# Designing a minibinder for a T9SS type A sorting domain

The target is a bacterial T9SS type A sorting domain-containing protein.

Target sequence: MVDAARPNPFATRTSIRLTLDAAAAVDVGVYDLAGRRLATLHAGPLAIGVHTFDWDGRPDDGGAVRSGVYFVRAGVVGHPATTQKLVMVRGD

Starting binder: QNEKLSLASVLKAIVKLSDTGISGKKIEEAVEPKFAEIIKNLSKEVLKALLEFVEDNIEGAEEFKKLEKAEFVDPNLLFIFKIFGKLLKKRLNQ

Predicted complex (target, then binder):
Amino acid sequence: MVDAARPNPFATRTSIRLTLDAAAAVDVGVYDLAGRRLATLHAGPLAIGVHTFDWDGRPDDGGAVRSGVYFVRAGVVGHPATTQKLVMVRGD
Amino acid sequence: QNEKLSLASVLKAIVKLSDTGISGKKIEEAVEPKFAEIIKNLSKEVLKALLEFVEDNIEGAEEFKKLEKAEFVDPNLLFIFKIFGKLLKKRLNQ
């Protein structure tokens, strides 16, 4: 189960919490409005319990950091994927 | 006024409206009064900044779609951005 990101909106960094009832392979990615995958927050097995992933608004490829709406999507093997909307308002 | 607070309020409203399950013309009818109220007292300088922001997001999404590489798309959210852009243009022309 993926909880809503906190803080949200965020300016510099947000945290996403995932709770697993059993060990599973997990993929957590961040996507932009166009559906482009910008960042991988986690890929691989996770134990039972609560896991926290941080995102600082930066794409993995070093592209521009822009205010906007983004999506965090968590895929847990054996379960439907879940998606939460992120709101980033970057200050200059 | 405070551009950061205005942008945050607009983005939160867009996200909230995208989660309603309403689509098509009904979304436009639901969002227009709320967007009109949000921009009602904003200066032309703030309105221009918001429009530039909105158009950058729309243009980027449409360009990426042409590459056929999108892994995830929220069509309601993009449509709502387009509605907001039209209202901003209308307000700036008055």
């Amino acid at each position: 189960m993926v909880d809503a990101a906190r803080p949200n909106p965020f300016a510099t960094r947000t945290s996403i919490r995932l709770t697993l009832d059993a060990a599973a392979a997990v993929d957590v990615g961040v996507y932009d409005l166009a559906g482009r995958r910008l960042a991988t927050l986690h890929a691989g097995p996770l134990a039972i319990g609560v896991h926290t992933f941080d995102w600082d608004g930066r794409p993995d490829d070093g592209g521009a950091v822009r205010s906007g709406v983004y999506f965090v999507r968590a895929g847990v093997v054996g379960h439907p994927a879940t998606t939460q909307k992120l709101v980033m308002v970057r200050g200059d | 006024q405070n551009e950061k607070l205005s942008l945050a309020s607009v983005l939160k409203a867009i996200v909230k409206l995208s989660d309603t399950g309403i689509s098509g013309k009904k979304i436009e009818e639901a969002v227009e009064p709320k967007f009109a109220e949000i921009i009602k007292n904003l200066s032309k300088e703030v309105l221009k900044a918001l429009l530039e922001f909105v158009e950058d997001n729309i243009e980027g999404a449409e360009e990426f779609k042409k590459l056929e590489k999108a892994e995830f798309v929220d069509p309601n959210l993009l449509f709502i951005f387009k509605i907001f852009g039209k209202l901003l243009k209308k307000r700036l022309n008055q």

Nothing here is measured in a lab: the structures are predicted, and each effect is judged by a computed score for the interface.

## Design 1

The starting binder has no reliable pose on the target. What follows from the binder replacements Lys12Met, in helix 1, and Val73Glu, in a loop?

Result: The pair ranks better and becomes the working design. Met12 rests on target Pro9 and Val87, while Glu73 makes no lasting contact. Methionine plausibly suits this nonpolar patch better than charged lysine, though neither replacement is tested alone.

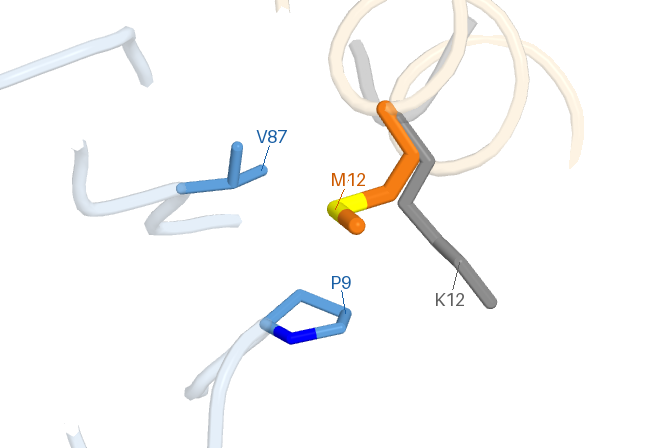
Lys12Met beside target Pro9 and Val87, with the old side chain gray, the new one orange and target residues blue. The close-ups each come from a single predicted structure, whose polar contacts are dashed; only those that persist from model to model count as bonds in the text.

## Design 2

Binder Phe64, in helix 3, lies against target Ala34 and Arg36. What does Phe64Tyr do?

Result: The ranking is about level, so Phe64 stays. Tyrosine touches the same two residues, and its hydroxyl appears to add little.

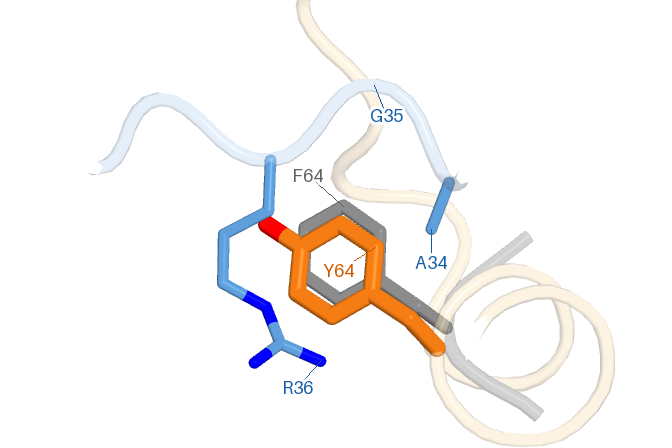
Phe64Tyr with target Ala34, Gly35 and Arg36.

## Design 3

Binder Ala49, in helix 3, has no stable contact, while Leu77, in helix 4, touches target Leu33, Val69 and Phe71. How do Ala49Arg and Leu77Phe fare?

Result: This design is superior by the score, and both replacements carry forward. Arg49 finds no steady partner, but Phe77 keeps leucine's contacts and reaches target Lys85. Binder Phe53 also takes over from Val15 against target Val69. The larger ring may cover the hydrophobic strand surface more fully, although its contribution is not isolated.

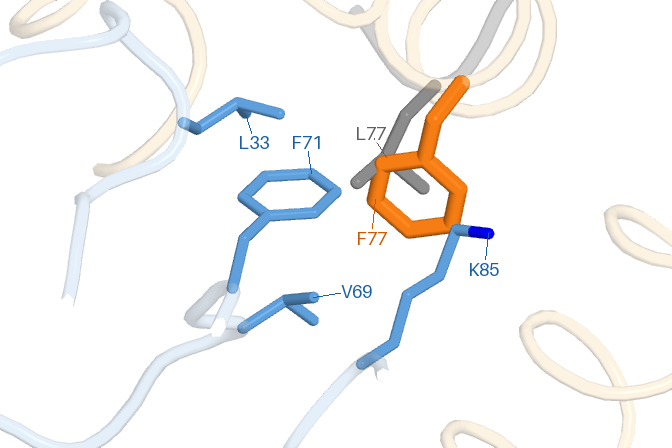
Leu77Phe with target Leu33, Val69, Phe71 and Lys85.

## Design 4

In binder helix 1, Leu7 touches target Val89, Leu11 touches Val87, and Met12 touches Asn8, Pro9 and Val87. What comes of Leu7Met, Leu11Thr and Met12Gln?

Result: The trio ranks far worse and is dropped. No dependable pose remains. Polar threonine and glutamine probably suit the target's valines and proline poorly, but the three effects cannot be separated.

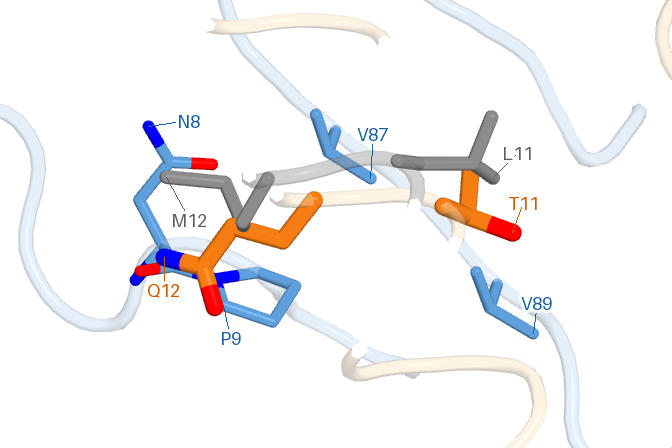
Met12Gln and Leu11Thr overlaid on the earlier design's pose, near target Asn8, Pro9, Val87 and Val89.

## Design 5

Binder Phe53, in helix 3, covers target Ser67, Gly68 and Val69. What is the effect of Phe53Ile?

Result: It ranks better, giving a new working design. Ile53 touches only target Ser67. Binder Val15 regains target Val69, and binder Asn57 now meets target Leu33 and hydrogen-bonds to the Ser67 backbone, though binder Phe72 loses a backbone bond with target Gly35. The smaller side chain may let its neighbors settle closer.

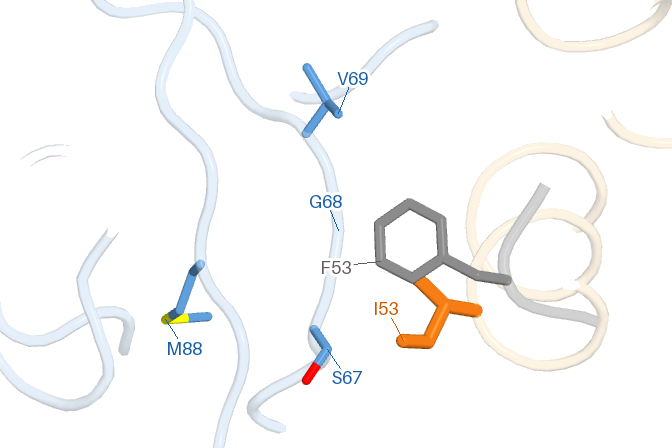
Phe53Ile with target Ser67, Gly68, Val69 and Met88.

## Design 6

Binder Lys4, in helix 1, grazes target Val89 and Gly91, and Phe64 lies on target Ala34 and Arg36. What happens with Lys4Asn and Phe64Asn?

Result: The score hardly moves, and neither is kept. Asn4 contacts target Val89, and Asn64 hydrogen-bonds to target Asp32 and Arg36. These gains may be offset by losing the ring's packing and binder Asn57's bond to target Ser67.

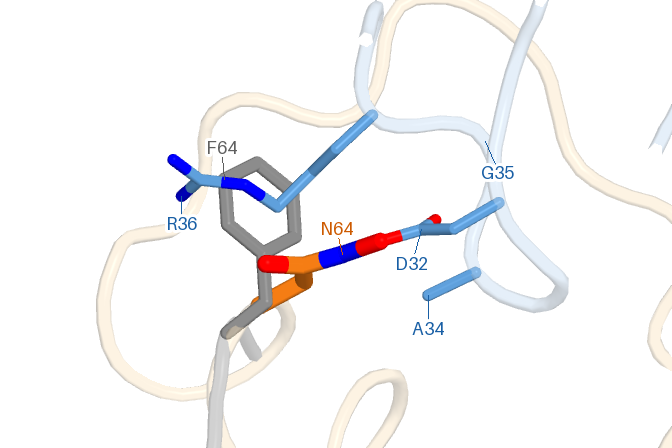
Phe64Asn with target Asp32, Ala34, Gly35 and Arg36.

## Design 7

In binder helix 3, Asn57 touches target Leu33 and Gly68 and hydrogen-bonds to the backbone of Ser67 and Val69. Ala61 sits against target Leu33 and Ala34. How do Asn57His and Ala61Asp compare?

Result: They are inferior by the score and are set aside. His57 adds contact with target Tyr70 but lacks the Val69 bond, and Asp61 holds no stable contact. Either the missing bond or a charge beside nonpolar residues could be responsible.

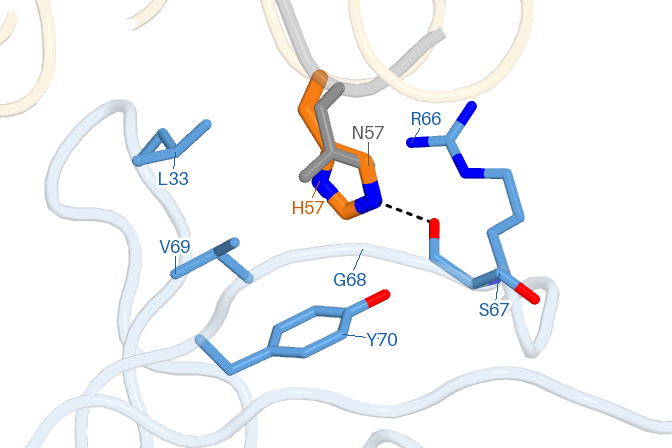
Asn57His with target Leu33 and the stretch from Arg66 to Tyr70.

## Design 8

Binder Leu7 and Leu11 rest on target Val89 and Val87, respectively. Where do Leu7Arg and Leu11Ile lead?

Result: The design ranks far worse, with no trustworthy pose, and is discarded. Arginine brings charge to a nonpolar contact, while isoleucine branches nearer the backbone than leucine. Either might spoil the fit.

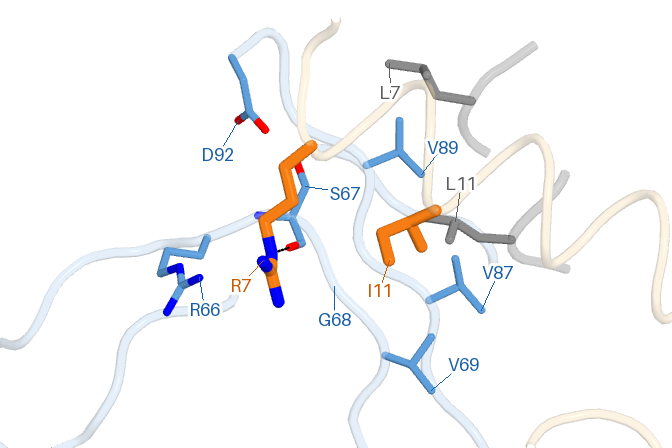
Leu11Ile and Leu7Arg near target Val69, Val87 and Val89.

## Design 9

Binder Lys4 only brushes target Val89 and Gly91, while Phe64 contacts target Ala34 and Arg36. What about Lys4Tyr with Phe64Glu?

Result: The two designs rank about equally, so the working design stands. Tyr4 lies along target Val89, Arg90 and Gly91, hydrogen-bonding to the Gly91 backbone, while Glu64 has no steady partner. Binder Glu71 gains a bond to target Tyr31, and binder Asn57 loses its bond to target Ser67. Positions 4 and 64 seem tolerant, though gains and losses could be canceling.

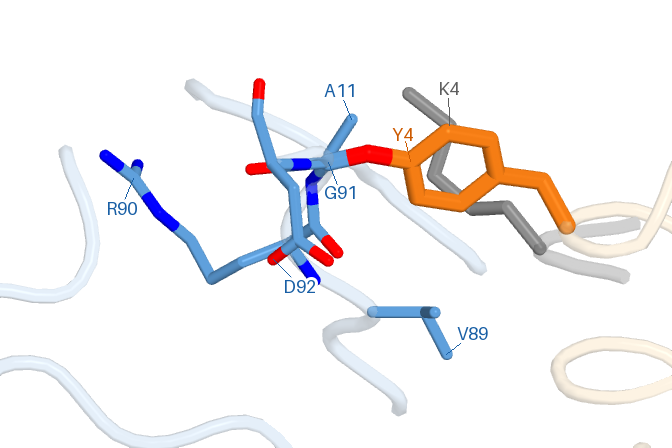
Lys4Tyr near target Val89, Arg90, Gly91 and Asp92.

## Design 10

In binder helix 3, Arg49 skims target Ser67, Asp56 forms a salt bridge with target Arg66, and Phe64 lies on target Ala34 and Arg36. What do Arg49Gln, Asp56Lys and Phe64Asn do together?

Result: The combination is superior by the score and becomes the working design. Gln49 has no lasting contact, and Lys56 puts a like charge near target Arg66. Asn64 hydrogen-bonds to target Asp32 and touches Arg36. Binder Ala61, Glu68 and Glu71 gain contacts with target Asp32, Arg36 and Tyr31, respectively, while binder Asn57 loses its bond to target Ser67.

A closer fit around the target's Asp32–Arg36 loop may outweigh the lost salt bridge. No single replacement can be credited, and Phe64Asn brought no net gain in Design 6.

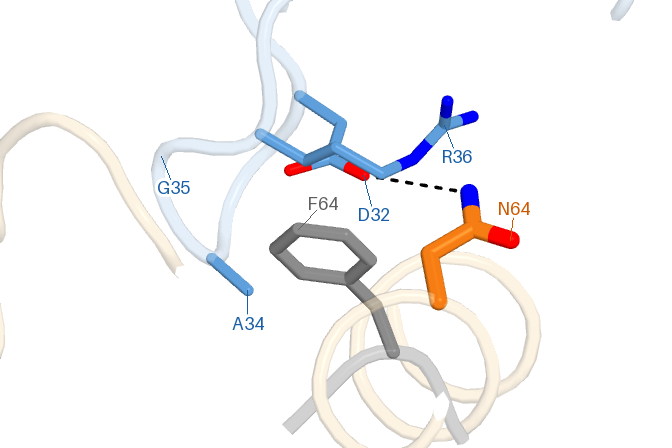
Phe64Asn beside target Asp32, Ala34, Gly35 and Arg36.

## Design 11

Binder Leu11 touches target Val87, Ala61 touches target Asp32, Leu33 and Ala34, and Lys65, in helix 3, touches target Ala34. How do Leu11Val, Ala61Phe and Lys65Met fare?

Result: They rank far worse and are not kept. Val11 still reaches target Val87, but Phe61 retains only Ala34, Met65 has no stable contact, and binder Glu68 stops packing against target Arg36. The ring may be too bulky for this loop, and the shorter valine may also contribute.

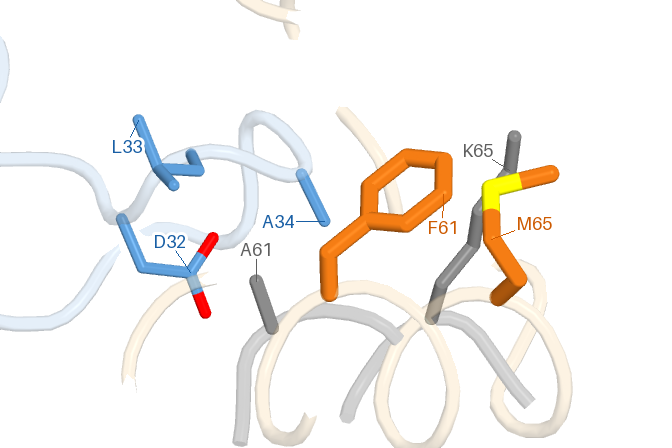
Ala61Phe and Lys65Met with target Asp32, Leu33 and Ala34.

## Design 12

Binder Leu11 rests against target Val87. What does Leu11Gly do alone?

Result: It is far inferior by the score, so leucine stays. Gly11 scarcely meets target Val87, and binder Ala8, Ala61 and Lys65 lose contacts with target Val89, Asp32 and Ala34, respectively. Leucine probably helps seat the whole binder, and glycine may also loosen the helix.

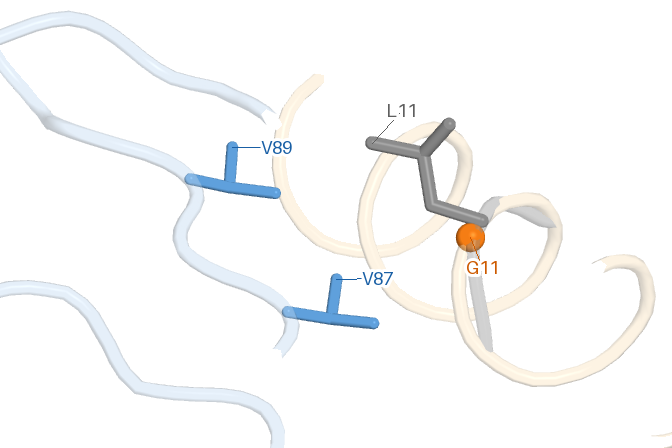
Leu11Gly with target Val87 and Val89.

## Design 13

Binder Asn57 touches target Leu33 and Gly68 and hydrogen-bonds to the Val69 backbone. Its neighbor Ile58 grazes target Leu33. What follows from Asn57Val and Ile58Glu?

Result: This pair ranks worse and is dropped. Val57 keeps only target Leu33, and Glu58 makes no steady contact. Binder Leu11 and Lys56 gain contacts, but Ala61 and Asn64 lose their hold on target Asp32. As with histidine at 57, the Val69 bond is missing, which suggests it matters, although both tests include a second replacement.

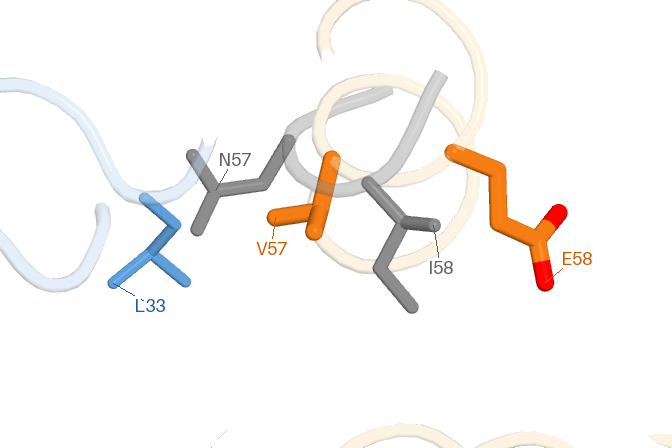
Asn57Val and Ile58Glu near target Leu33, with the old binder overlaid on the new pose.

## Design 14

Binder Leu7 contacts target Val89, and Phe72, in a binder loop, lies on target Tyr31, Gly35 and Phe71. What is the effect of Leu7Asp with Phe72Gln?

Result: The ranking is far worse, and both are discarded. Asp7 has no lasting partner, and Gln72 only brushes target Ala34 and Gly35. Binder Ala70 loses contact with target Gly35, and binder Glu71 loses its bond to target Tyr31. Removing hydrophobic packing at two sites is the likely cause.

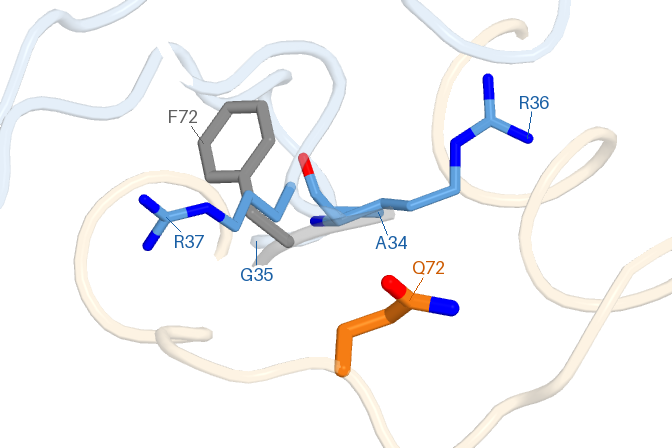
Phe72Gln near target Ala34, Gly35, Arg36 and Arg37, with the old binder overlaid on the new pose.

## Design 15

In binder helix 1, Leu11 touches target Val87 and Ser18 just reaches target Lys85. How do Leu11Asp and Ser18Ala compare?

Result: Far inferior by the score, this design is left behind. Its pose cannot be placed with confidence. A carboxylate facing valine is the likelier problem, since every design replacing Leu11 has fallen sharply, but Ser18Ala is not tested separately.

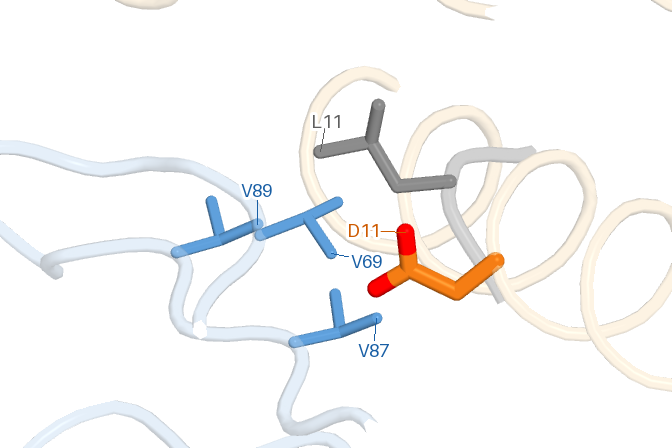
Leu11Asp overlaid on the earlier design's pose, near target Val69, Val87 and Val89.

## Design 16

Binder Glu68, in a loop, forms a salt bridge with target Arg36. In binder helix 4, Phe77 touches target Leu33, Val69, Phe71 and Lys85, and Leu78 touches target Leu33. What comes of Glu68Leu, Phe77Met and Leu78Ala?

Result: The set ranks far worse and is not adopted. Leu68 still touches target Arg36, with a backbone hydrogen bond but no salt bridge. Met77 keeps the same partners, while Ala78 hardly reaches target Leu33 and binder Ala61 loses it. Lost charge pairing and thinner cover over Leu33 may both contribute.

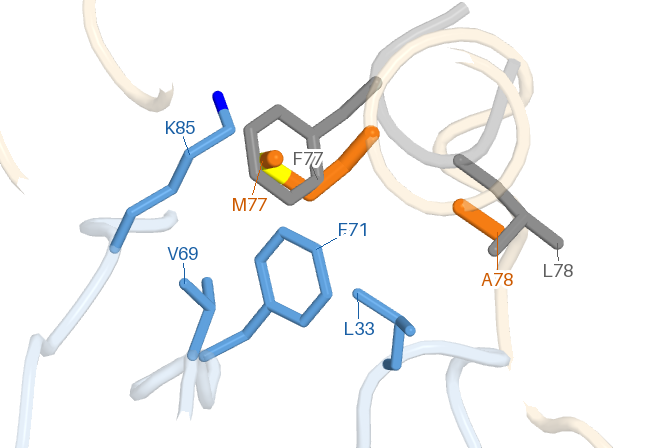
Phe77Met and Leu78Ala with target Leu33, Val69, Phe71 and Lys85.

## Design 17

Binder Asp74, in a loop, touches target Phe71 and forms a salt bridge with Lys85. Phe81, in binder helix 4, covers target Leu33 and Val69. What happens with Asp74Glu and Phe81Thr?

Result: By the score this is far inferior, and the working design is unchanged. Glu74 keeps target Phe71 but loses the salt bridge, and Thr81 only skims target Leu33. Binder Asn57 loses its bond to target Val69, and new contacts from binder Leu11, Ser18 and Asn64 do not compensate. Threonine may be too small for this hydrophobic patch, and glutamate too long for the charge pair.

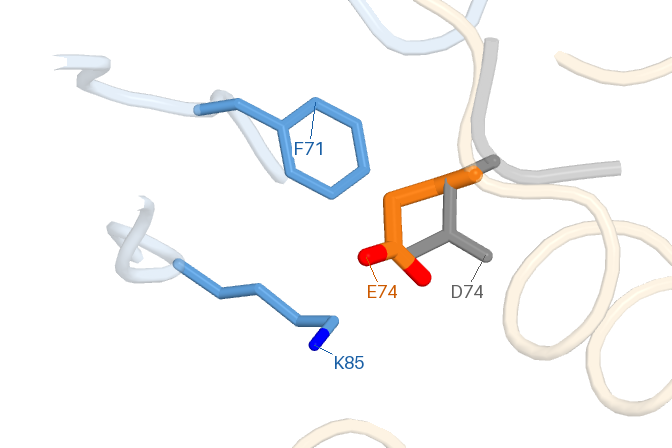
Asp74Glu with target Phe71 and Lys85.

## The final design

Design 10 is the best overall, ranking far better than the start with a confidently predicted interface. It carries Lys12Met, Ala49Gln (by way of arginine), Phe53Ile, Asp56Lys, Phe64Asn, Val73Glu and Leu77Phe.

Final binder: QNEKLSLASVLMAIVKLSDTGISGKKIEEAVEPKFAEIIKNLSKEVLKQLLEIVEKNIEGAEENKKLEKAEFEDPNFLFIFKIFGKLLKKRLNQ

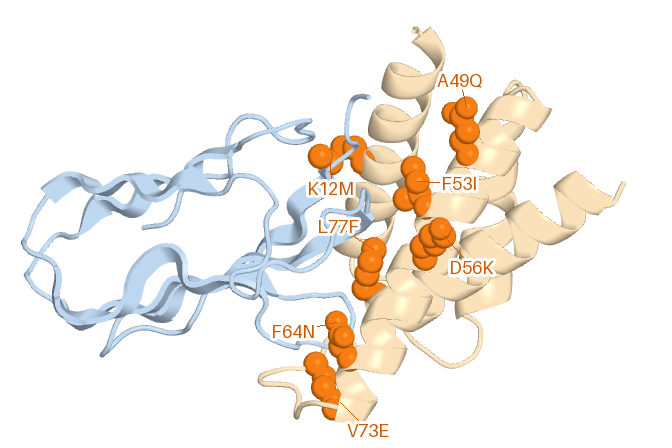
The final complex, with the target pale blue, the binder pale orange and side chains that differ from the start as orange spheres.

## What does this target want from a binder?

The predictions favor hydrophobic cover on two patches. Binder Leu7, Leu11 and Met12 meet target Pro9, Val87 and Val89, with the most direct evidence for Leu11. Binder Phe72, Phe77, Leu78 and Phe81 cover target Tyr31, Leu33, Val69 and Phe71. At binder position 53, isoleucine is favored over phenylalanine.

Around these patches, the favored design has Asn57 bonding to the target Val69 backbone and a small Ala61 against the Asp32–Ala34 stretch. Acidic binder residues pair with target charges: Glu68 with Arg36, Glu71 with Arg37, and Asp19 and Asp74 with Lys85. Binder positions 4 and 64 appear flexible, and the salt bridge to target Arg66 seems dispensable.

The predictions argue against replacing Leu11, making the hydrophobic contacts polar or smaller, adding bulk or charge at 61, and giving up Asn57's bond to Val69. Most of this advice rests on replacements made in combination, and whether any design really binds is unknown.